# Reading an Interface: A Two-Helix Binder for the Ribosomal Protein mL53

The target is mL53 from Phlebotominae (sand flies), a protein of the large subunit of the mitochondrial ribosome; the chain used here may be one domain of it. The binder is a minibinder of 63 residues. All structures here are computer models, and the effects on binding are predictions scored from those modelled interfaces, not measurements.

Target sequence: MFRSGTITRSGGLFSAIAKHSKLINIKPVNRITFQFDPFSKNSTELRRFIFQYSIERVKATNVNCKYRTNIVCDGSPPQVVFDLTKPSGEKEKLTILCENLTCLELLQLTNKHIGQYVVEPEETSKVPLTKSAKAVQKQTKRR

Starting binder sequence: NRALAELYKAGLLLIIPIMAEKMSQASEEEEERVTEQAFDMQDKHAAFMNRLKREVDEAEANQ

The site on the target combines two helical stretches, one around Phe14, Ile17 and Lys22 and one from Arg47 to Glu56, with strand and loop residues such as Phe36, Pro38, Phe39, Thr69 and Ile71. It is largely greasy, with basic residues (Lys22, Arg47, Arg48) among the nonpolar ones.

The binder lays two helices across it. In helix 1, Leu4 meets target Phe39, Tyr8 meets Phe36, Pro38 and Arg47, and Met19 and Met23 meet Phe51. In helix 2, Glu31 and Asp43 form salt bridges with target Lys22 and Arg48, while Phe39 of the binder sits against target Phe14, Ile17 and Arg48.

Each variant below is compared with the running best, which begins as this starting design. Before reading on from each heading, try to guess the result.

## 1. Leu4Glu, Met19Tyr, Glu32Trp

Per the model, Leu4Glu, Met19Tyr and Glu32Trp together probably leave recognition of the target about as it was. The running best stays the same. In helix 1, Glu4 still lies against target Phe39 and Tyr19 against Phe51, as Leu4 and Met19 did. In helix 2, Trp32 covers Phe14 and Ser15, the same residues Glu32 met. Ile16 of the binder loses its contact with target Ile50. The level result may reflect how much of the contact pattern survives.

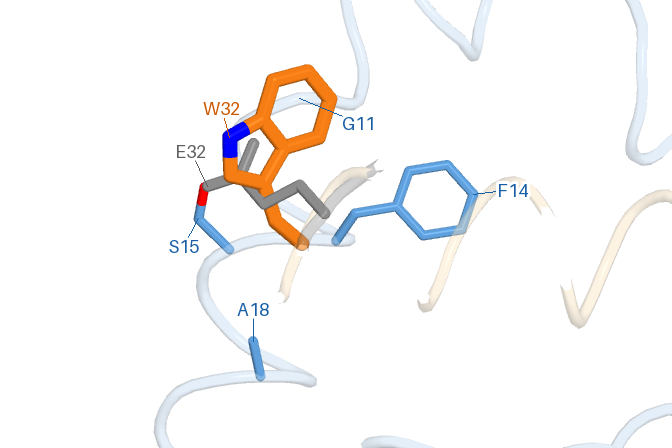
Close-up of Glu32Trp near target Gly11, Phe14, Ser15 and Ala18, with the old side chain in gray, the new one in orange and the target's residues in blue. Dashes in these pictures mark polar contacts in a single prediction; the text goes by what most predictions agree on, which may be fewer bonds.

## 2. Leu12Arg, Ser24Pro, Ala38Lys

In silico, Leu12Arg, Ser24Pro and Ala38Lys should lower affinity for the target by a wide margin. The running best is kept. Before the changes, Leu12 rests on target Arg47, Ser24 hydrogen-bonds to Glu56 near the end of helix 1, and Ala38 sits against Phe51 from helix 2. Afterwards the model finds no reliable placement, so the new contacts cannot be read. One likely contributor is charge: Arg12 would bring a second positive group towards target Arg47.

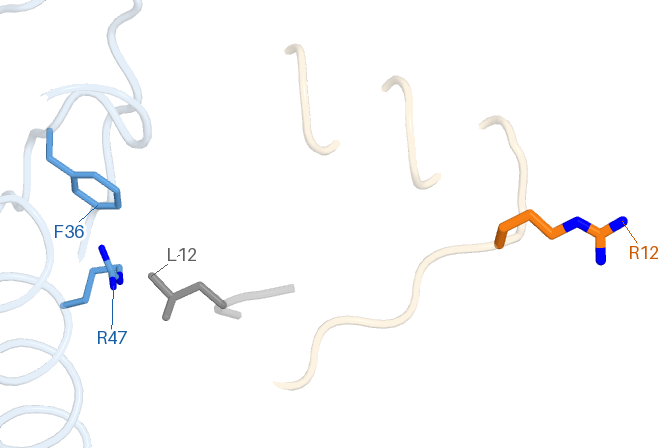
Close-up of Leu12Arg, laid onto the earlier design's pose, with target Phe36 and Arg47.

## 3. Leu4Ser, Glu32Ile, Gln42Asn

Leu4Ser, Glu32Ile and Gln42Asn, taken together, appear to impair binding to the target. The running best is unchanged. Ser4 still reaches target Phe39, and Ile32 still covers Phe14 and Ser15. In the middle of helix 2, Asn42 stays beside Arg47 but gives up the hydrogen bond that Gln42 made to that residue's backbone. Ile16 again loses Ile50. Ser and Asn are smaller than the residues they replace and may simply fill less space, though the three effects cannot be separated.

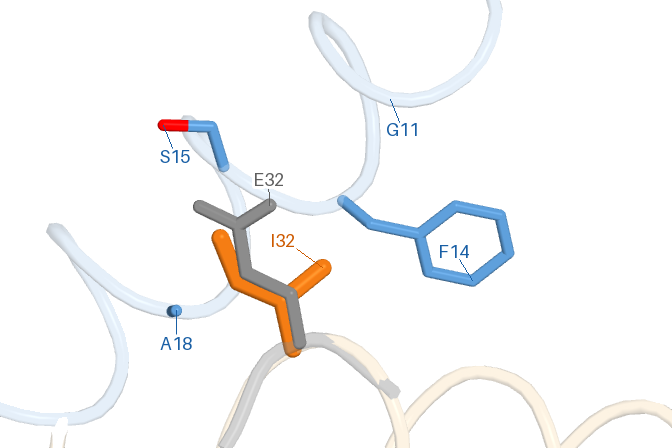
Close-up of Glu32Ile with target Gly11, Phe14, Ser15 and Ala18.

## 4. Tyr8Phe, Thr35Leu, Glu36Gln

What is modelled in this case is Tyr8Phe with Thr35Leu and Glu36Gln, and the set appears to enhance binding to the target. It becomes the running best. On helix 1, Phe8 gives up Tyr8's hydrogen bond to Arg47 and its contact with Phe36, but keeps Pro38 and Arg47 and adds Phe39. On helix 2, Thr35 touches only target Phe14, whereas Leu35 also reaches Ile17 and Phe51. Gln36 keeps its neighbour's place against Phe14, as Glu36 did. A larger nonpolar side chain at 35 plausibly suits these greasy surroundings, but no single change can be given the credit.

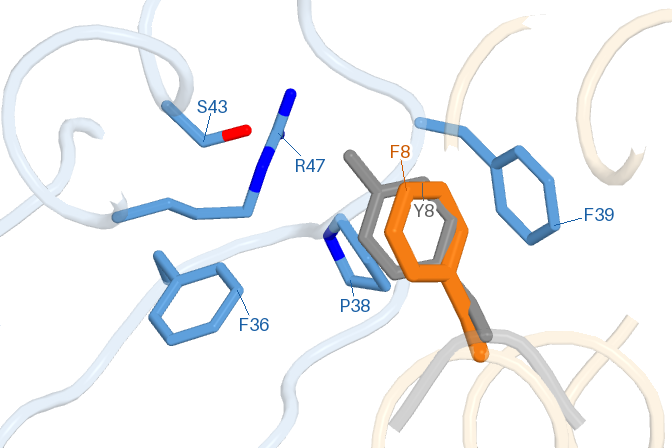
Close-up of Tyr8Phe with target Phe36, Pro38, Phe39, Ser43 and Arg47.

## 5. Asp40Glu, Gln42Met, Lys44Gly

Scoring of Asp40Glu, Gln42Met and Lys44Gly against the target places the trio above the running best, and it takes over that role. Positions 40 and 44 on helix 2 have no steady contact with the target before or after. Position 42 does: Gln42 hydrogen-bonds to the backbone of target Arg47, while Met42 drops that bond and lies against Arg47, Arg48 and Phe51. Elsewhere, Ile16 gains Phe51 and Ala5 loses Pro38. Nonpolar Met may be a better match for Phe51 than polar Gln, although the other two changes could also matter.

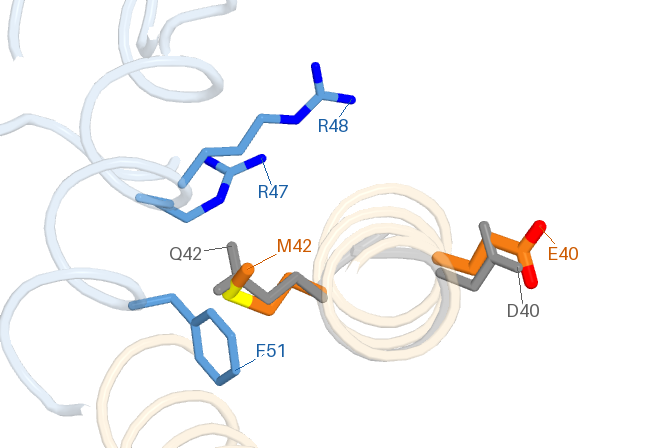
Close-up of Gln42Met and Asp40Glu with target Arg47, Arg48 and Phe51.

## 6. Ala3Glu, Asn50His

Per the model, Ala3Glu with Asn50His probably enhances recognition of the target. This pair is carried forward as the running best. Residue 3, early in helix 1, has no steady target contact in either form. Late in helix 2, Asn50 only grazes target Phe39, while His50 rests firmly on it and hydrogen-bonds to the backbone of Pro38. Phe8 regains Phe36, whereas Arg2 loses contact with Cys73 and Met42 with Arg47. An aromatic side chain that can also hydrogen-bond plausibly suits this spot.

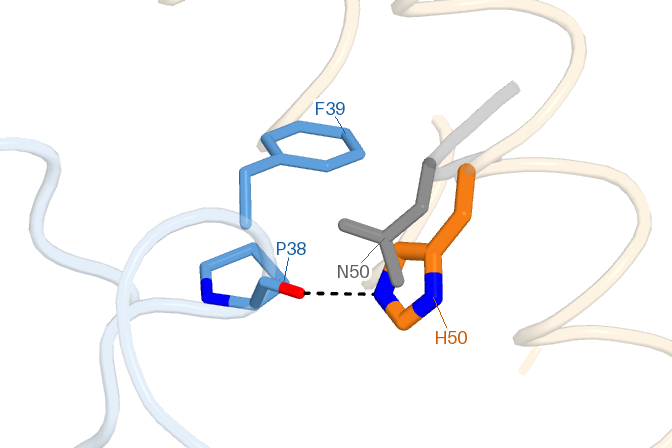
Close-up of Asn50His with target Pro38 and Phe39.

## 7. Ser24Trp, Leu35Phe

In silico, Ser24Trp and Leu35Phe should together lower affinity for the target by a large amount. The running best stays in place. Ser24 hardly meets target Ile55 and Glu56; Trp24 settles against Glu56 and Arg57. Phe35 keeps Phe51 but exchanges Leu35's contacts with Phe14 and Ile17 for Ala18 and Gln52. The bulkier ring at 35 may not fit where Leu does, though Trp24 could be just as responsible.

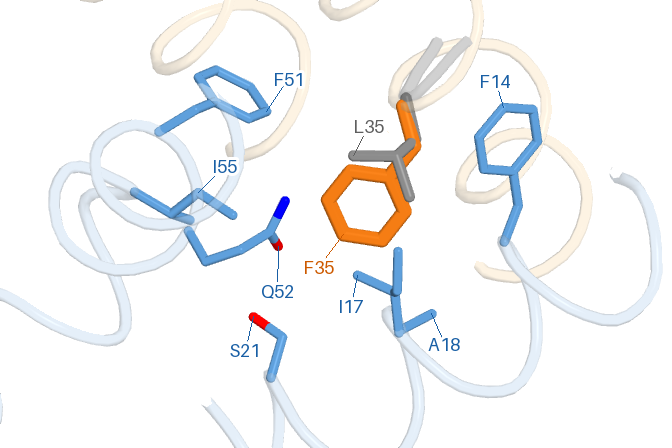
Close-up of Leu35Phe with target Phe14, Ile17, Ala18, Ser21, Phe51, Gln52 and Ile55.

## 8. Arg2Gln, His50Asn

Arg2Gln with His50Asn appears to impair binding to the target, so the running best does not change. At the start of helix 1, Arg2 hydrogen-bonds to the backbone of target Ile71; Gln2 loses that bond and touches Cys73 instead. Asn50 loses the hydrogen bond to the backbone of Pro38 and most of the contact with Phe39. Phe8 also moves off Phe36. The loss of two hydrogen bonds, one from each helix, is a reasonable explanation.

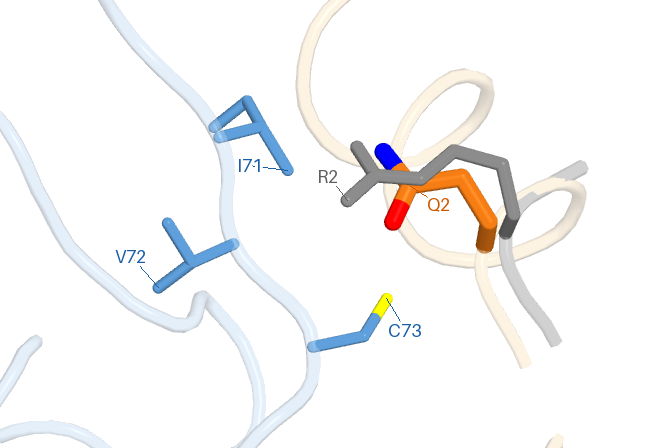
Close-up of Arg2Gln with target Ile71, Val72 and Cys73.

## 9. Leu12Phe, Ile16Arg, Glu28Pro

What is modelled in this case is Leu12Phe, Ile16Arg and Glu28Pro, and the set appears to impair binding to the target. The running best remains. On helix 1, Phe12 keeps Arg47 and adds Phe36 and Ile50. Arg16 leaves Phe51 for Ile50 and Ser54, with a hydrogen bond to Ser54, and Ala20 gains Ser54 too. Residue 28, at the start of helix 2, has no steady contact either way. New contacts alone therefore do not predict a gain; placing a charged Arg where Ile met a greasy surface may be costly.

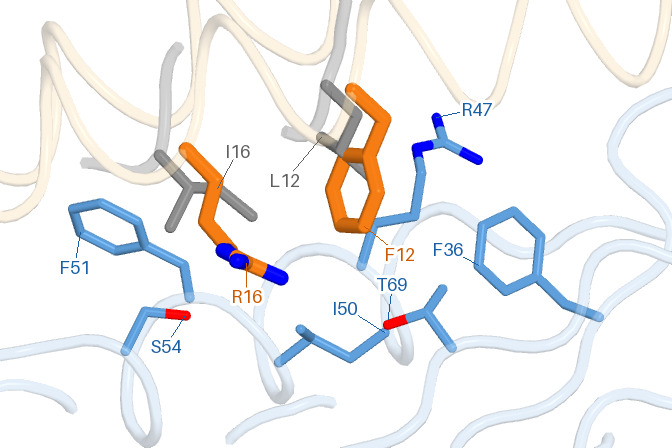
Close-up of Ile16Arg and Leu12Phe with target Phe36, Arg47, Ile50, Phe51, Ser54 and Thr69.

## 10. Lys9Gln, Glu31Leu, Asp43Ser

Scoring of Lys9Gln, Glu31Leu and Asp43Ser against the target places the set far below the running best, which is retained. In the running best, Lys9 hydrogen-bonds to the backbone of target Thr69 and lies along Ile71, while Glu31 and Asp43 hold salt bridges with Lys22 and Arg48. The changed binder has no dependable modelled position, so its contacts are unknown. Leu31 and Ser43 carry no charge, so neither could restore its salt bridge, a likely part of the loss.

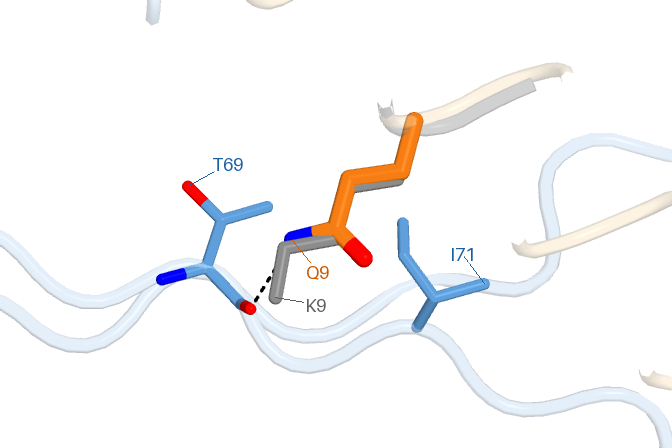
Close-up of Lys9Gln with target Thr69 and Ile71.

## 11. Ser24Glu, Ala46Tyr, Arg54Lys

Per the model, Ser24Glu, Ala46Tyr and Arg54Lys probably impair recognition of the target as a set. The running best holds. Near the end of helix 1, Glu24 comes up against target Glu56, which Ser24 hardly met. On helix 2, Tyr46 gains a firm contact with Arg47, and residue 54 stays clear of the target. Two negative side chains side by side at 24 and 56 would be expected to repel, which may outweigh what Tyr46 adds.

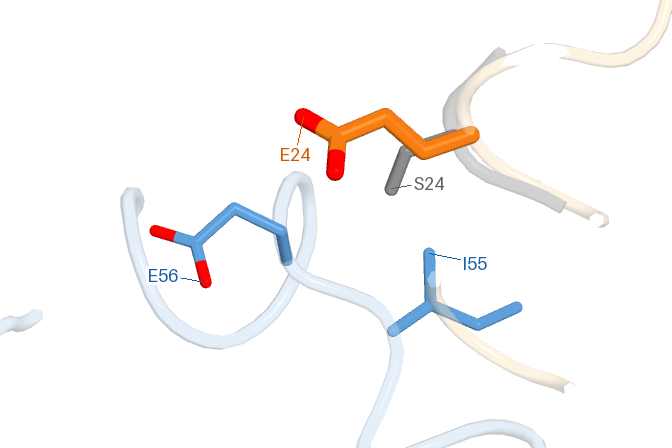
Close-up of Ser24Glu with target Ile55 and Glu56.

## 12. Leu4Met, Lys9Tyr, Glu32Gln

In silico, Leu4Met, Lys9Tyr and Glu32Gln together should not alter affinity for the target appreciably. The running best is not replaced. Met4 stays on target Phe39, and Gln32 on Phe14 and Ser15. Tyr9 keeps Thr69 and Ile71, hydrogen-bonds to Thr69 and adds Phe36. Arg2 gains Cys73 and Ala5 gains Pro38, but Phe8 loses Phe36, His50 loses its hydrogen bond to the backbone of Pro38, and Glu21 comes near the like-charged Glu56. These gains and losses may roughly cancel.

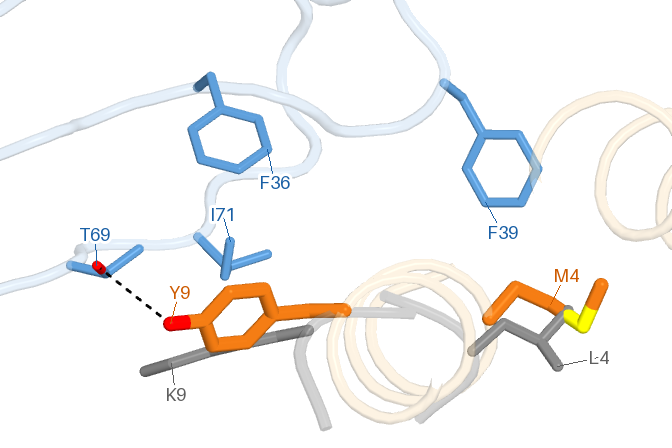
Close-up of Lys9Tyr and Leu4Met with target Phe36, Phe39, Thr69 and Ile71.

## 13. Phe8His, Met19Phe, His50Asn

Phe8His, Met19Phe and His50Asn, made together, appear to impair binding to the target. The running best stands. His8 hydrogen-bonds to the backbone of target Pro38 and keeps Pro38 and Phe39, but loses Phe36 and Arg47. Phe19 stays against Phe51. Asn50 again gives up its hydrogen bond and most of Phe39. His is more polar than Phe, which may suit this greasy part of the site less well.

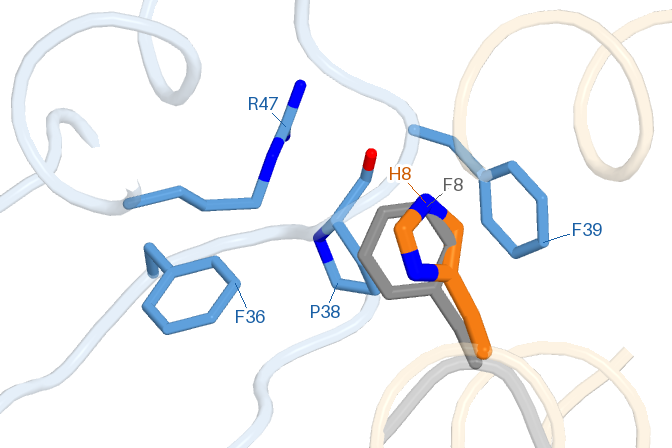
Close-up of Phe8His with target Phe36, Pro38, Phe39 and Arg47.

## 14. Met19Phe, Ser24Lys, His50Gln

What is modelled in this case is Met19Phe, Ser24Lys and His50Gln, and the set appears to impair binding to the target. The running best is kept. Phe19 holds Phe51, and Lys24 makes only faint contact with Glu56. Gln50 remains on Phe39 and hydrogen-bonds to that residue's backbone rather than to Pro38's. Ala5 gains Pro38 while Phe8 loses Phe36. Much of the interface survives, so the contacts do not clearly explain the result.

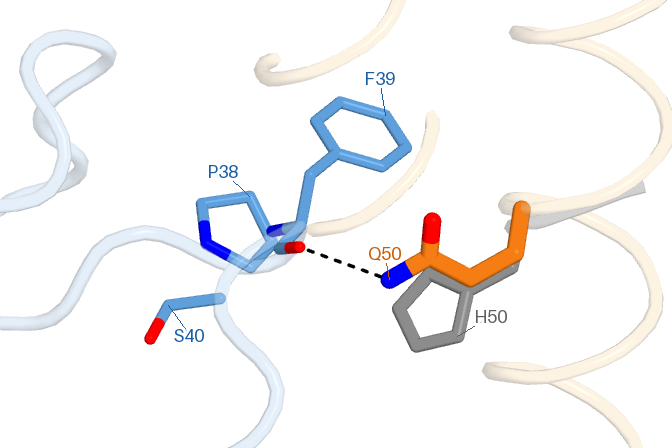
Close-up of His50Gln with target Pro38, Phe39 and Ser40.

## 15. Ala5Val, Glu32Leu, Leu35Gly

Scoring of Ala5Val, Glu32Leu and Leu35Gly against the target places the set below the running best, which carries on. On helix 1, Val5 makes fuller contact with Phe39, Ile71 and Cys73 than Ala5 does. Leu32 still covers Phe14 and Ser15. Gly35, however, loses Phe14, Ile17 and Phe51 altogether. Ile16 shifts from Phe51 to Ile50, and Met42 gains Arg47. Gly has no side chain to fill the space left by Leu35, which probably matters here.

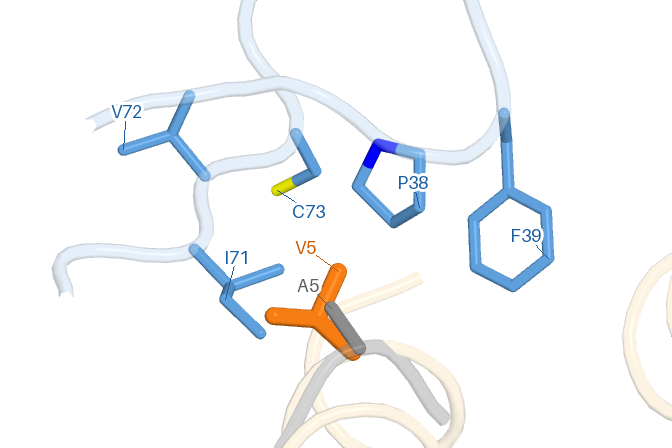
Close-up of Ala5Val with target Pro38, Phe39, Ile71, Val72 and Cys73.

## 16. Phe8Ala, Ala20Ser, Gln36Glu

Per the model, Phe8Ala, Ala20Ser and Gln36Glu probably impair recognition of the target severely. The running best is untouched. Ala8 keeps only Pro38 of the four target residues that Phe8 meets. Ser20 gains hydrogen bonds to the backbone of Ser54 and Glu56, Glu36 stays on Phe14, and Ala5 gains Pro38. Losing the large aromatic side chain at 8 is the most visible deficit and may outweigh the new hydrogen bonds.

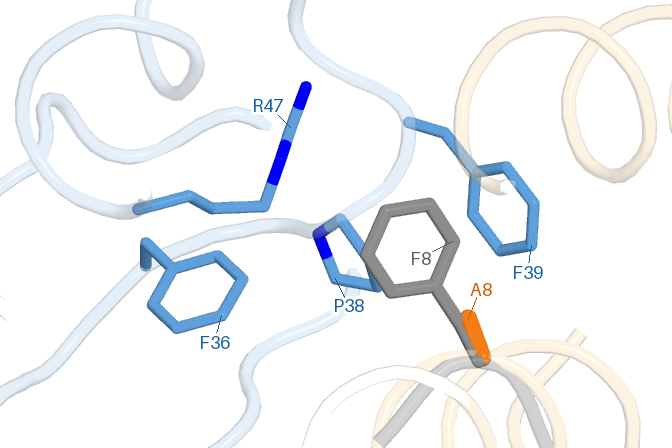
Close-up of Phe8Ala with target Phe36, Pro38, Phe39 and Arg47.

## 17. Arg2Phe, Met23Ile, Leu35Trp

In silico, Arg2Phe, Met23Ile and Leu35Trp should lower affinity for the target greatly. The running best stays. Phe2 touches Cys73 but cannot replace Arg2's hydrogen bond to the backbone of Ile71. Ile23 keeps Phe51 and loses Ile55. Trp35 gives up Phe14, keeps Ile17 and Phe51, and spreads over Ala18, Ser21, Gln52 and Ile55. Ala5 gains Pro38 as Phe8 loses Phe36. Trp may be too large for the space Leu35 occupies, but the changes cannot be told apart.

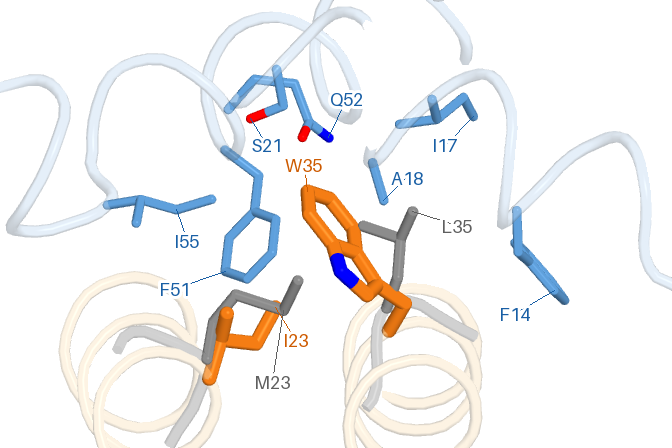
Close-up of Leu35Trp and Met23Ile with target Phe14, Ile17, Ala18, Ser21, Phe51, Gln52 and Ile55.

## 18. Asn1Phe, His50Ser

Asn1Phe with His50Ser appears to impair binding to the target strongly, and the running best is retained. Asn1, in the loop before helix 1, lies only loosely near Phe39 and Cys73; Phe1 has no steady contact. Ser50 loses the hydrogen bond to the backbone of Pro38 and nearly all contact with Phe39. Arg2 gains Cys73, and Phe8 loses Phe36. Small Ser probably cannot cover Phe39 as His does, though that alone may not account for so large a drop.

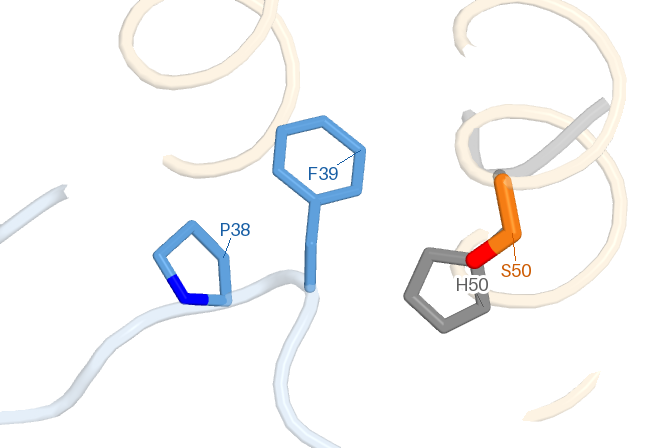
Close-up of His50Ser with target Pro38 and Phe39.

## 19. Phe8His, Gln36Glu, His50Asn

What is modelled in this case is Phe8His, Gln36Glu and His50Asn, and the set appears to impair binding to the target. The running best is not displaced. His8 again trades Phe36 and Arg47 for a hydrogen bond to the backbone of Pro38, and Asn50 again loses its own. Glu36 stays on Phe14, and Arg2 gains Cys73. Variant 13 shares the changes at 8 and 50 and has a similar predicted result, so that pair is a plausible common cause.

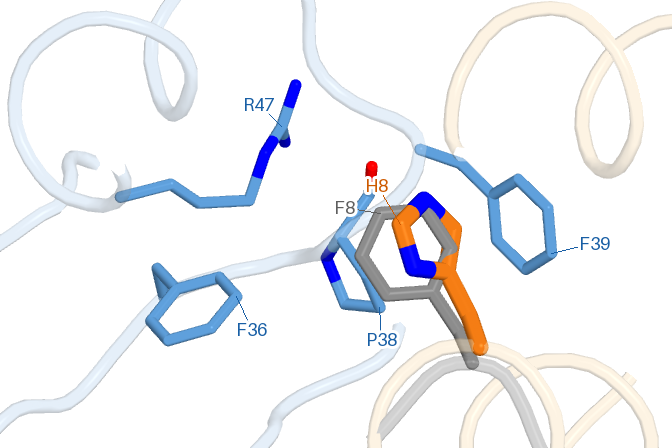
Close-up of Phe8His with target Phe36, Pro38, Phe39 and Arg47.

## The overall best

The best design overall is the one reached in variant 6, predicted to bind far better than the starting design. It carries Ala3Glu, Tyr8Phe, Thr35Leu, Glu36Gln, Asp40Glu, Gln42Met, Lys44Gly and Asn50His.

Final binder sequence: NRELAELFKAGLLLIIPIMAEKMSQASEEEEERVLQQAFEMMDGHAAFMHRLKREVDEAEANQ

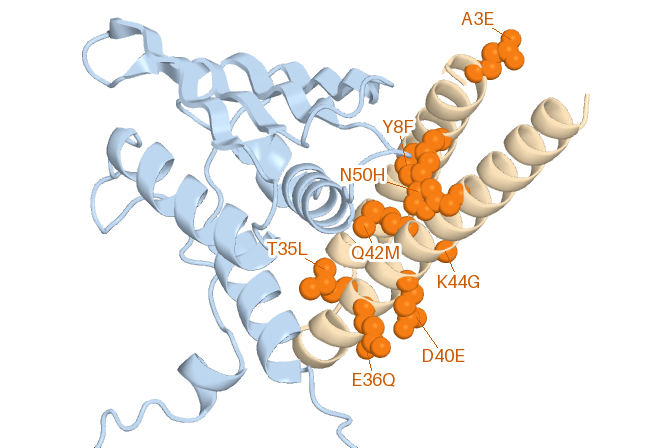
The whole final complex, with the target in pale blue, the binder in pale orange and the side chains that differ from the start as orange spheres.

## What this target wants from a binder

The predictions favor a nonpolar core with charges at its edges. At position 8 they favor Phe against target Phe36, Pro38, Phe39 and Arg47; sets with His or Ala there fall behind. At 35 they favor Leu, large enough to reach Phe14, Ile17 and Phe51; Gly, Phe and Trp all appear in weaker sets. At 42, Met looks better suited than Gln or Asn.

At 50, His is favored for covering Phe39 and hydrogen-bonding to the backbone of Pro38. Asn, Gln and Ser all occur in losing sets. Arg2, Glu31 and Asp43 are worth keeping for their polar contacts, though none was tested alone.

Some positions look more forgiving. Position 4 accepts Glu or Met in sets that hold level, as position 32 does Trp or Gln and position 9 does Tyr.

The predictions advise against positive charge at 12 or 16, negative charge at 24 beside target Glu56, and proline at 24 or 28. Because changes came in groups, these are cautions rather than isolated effects. Extra contacts are no guarantee either: several variants gain them and are still predicted to bind less well.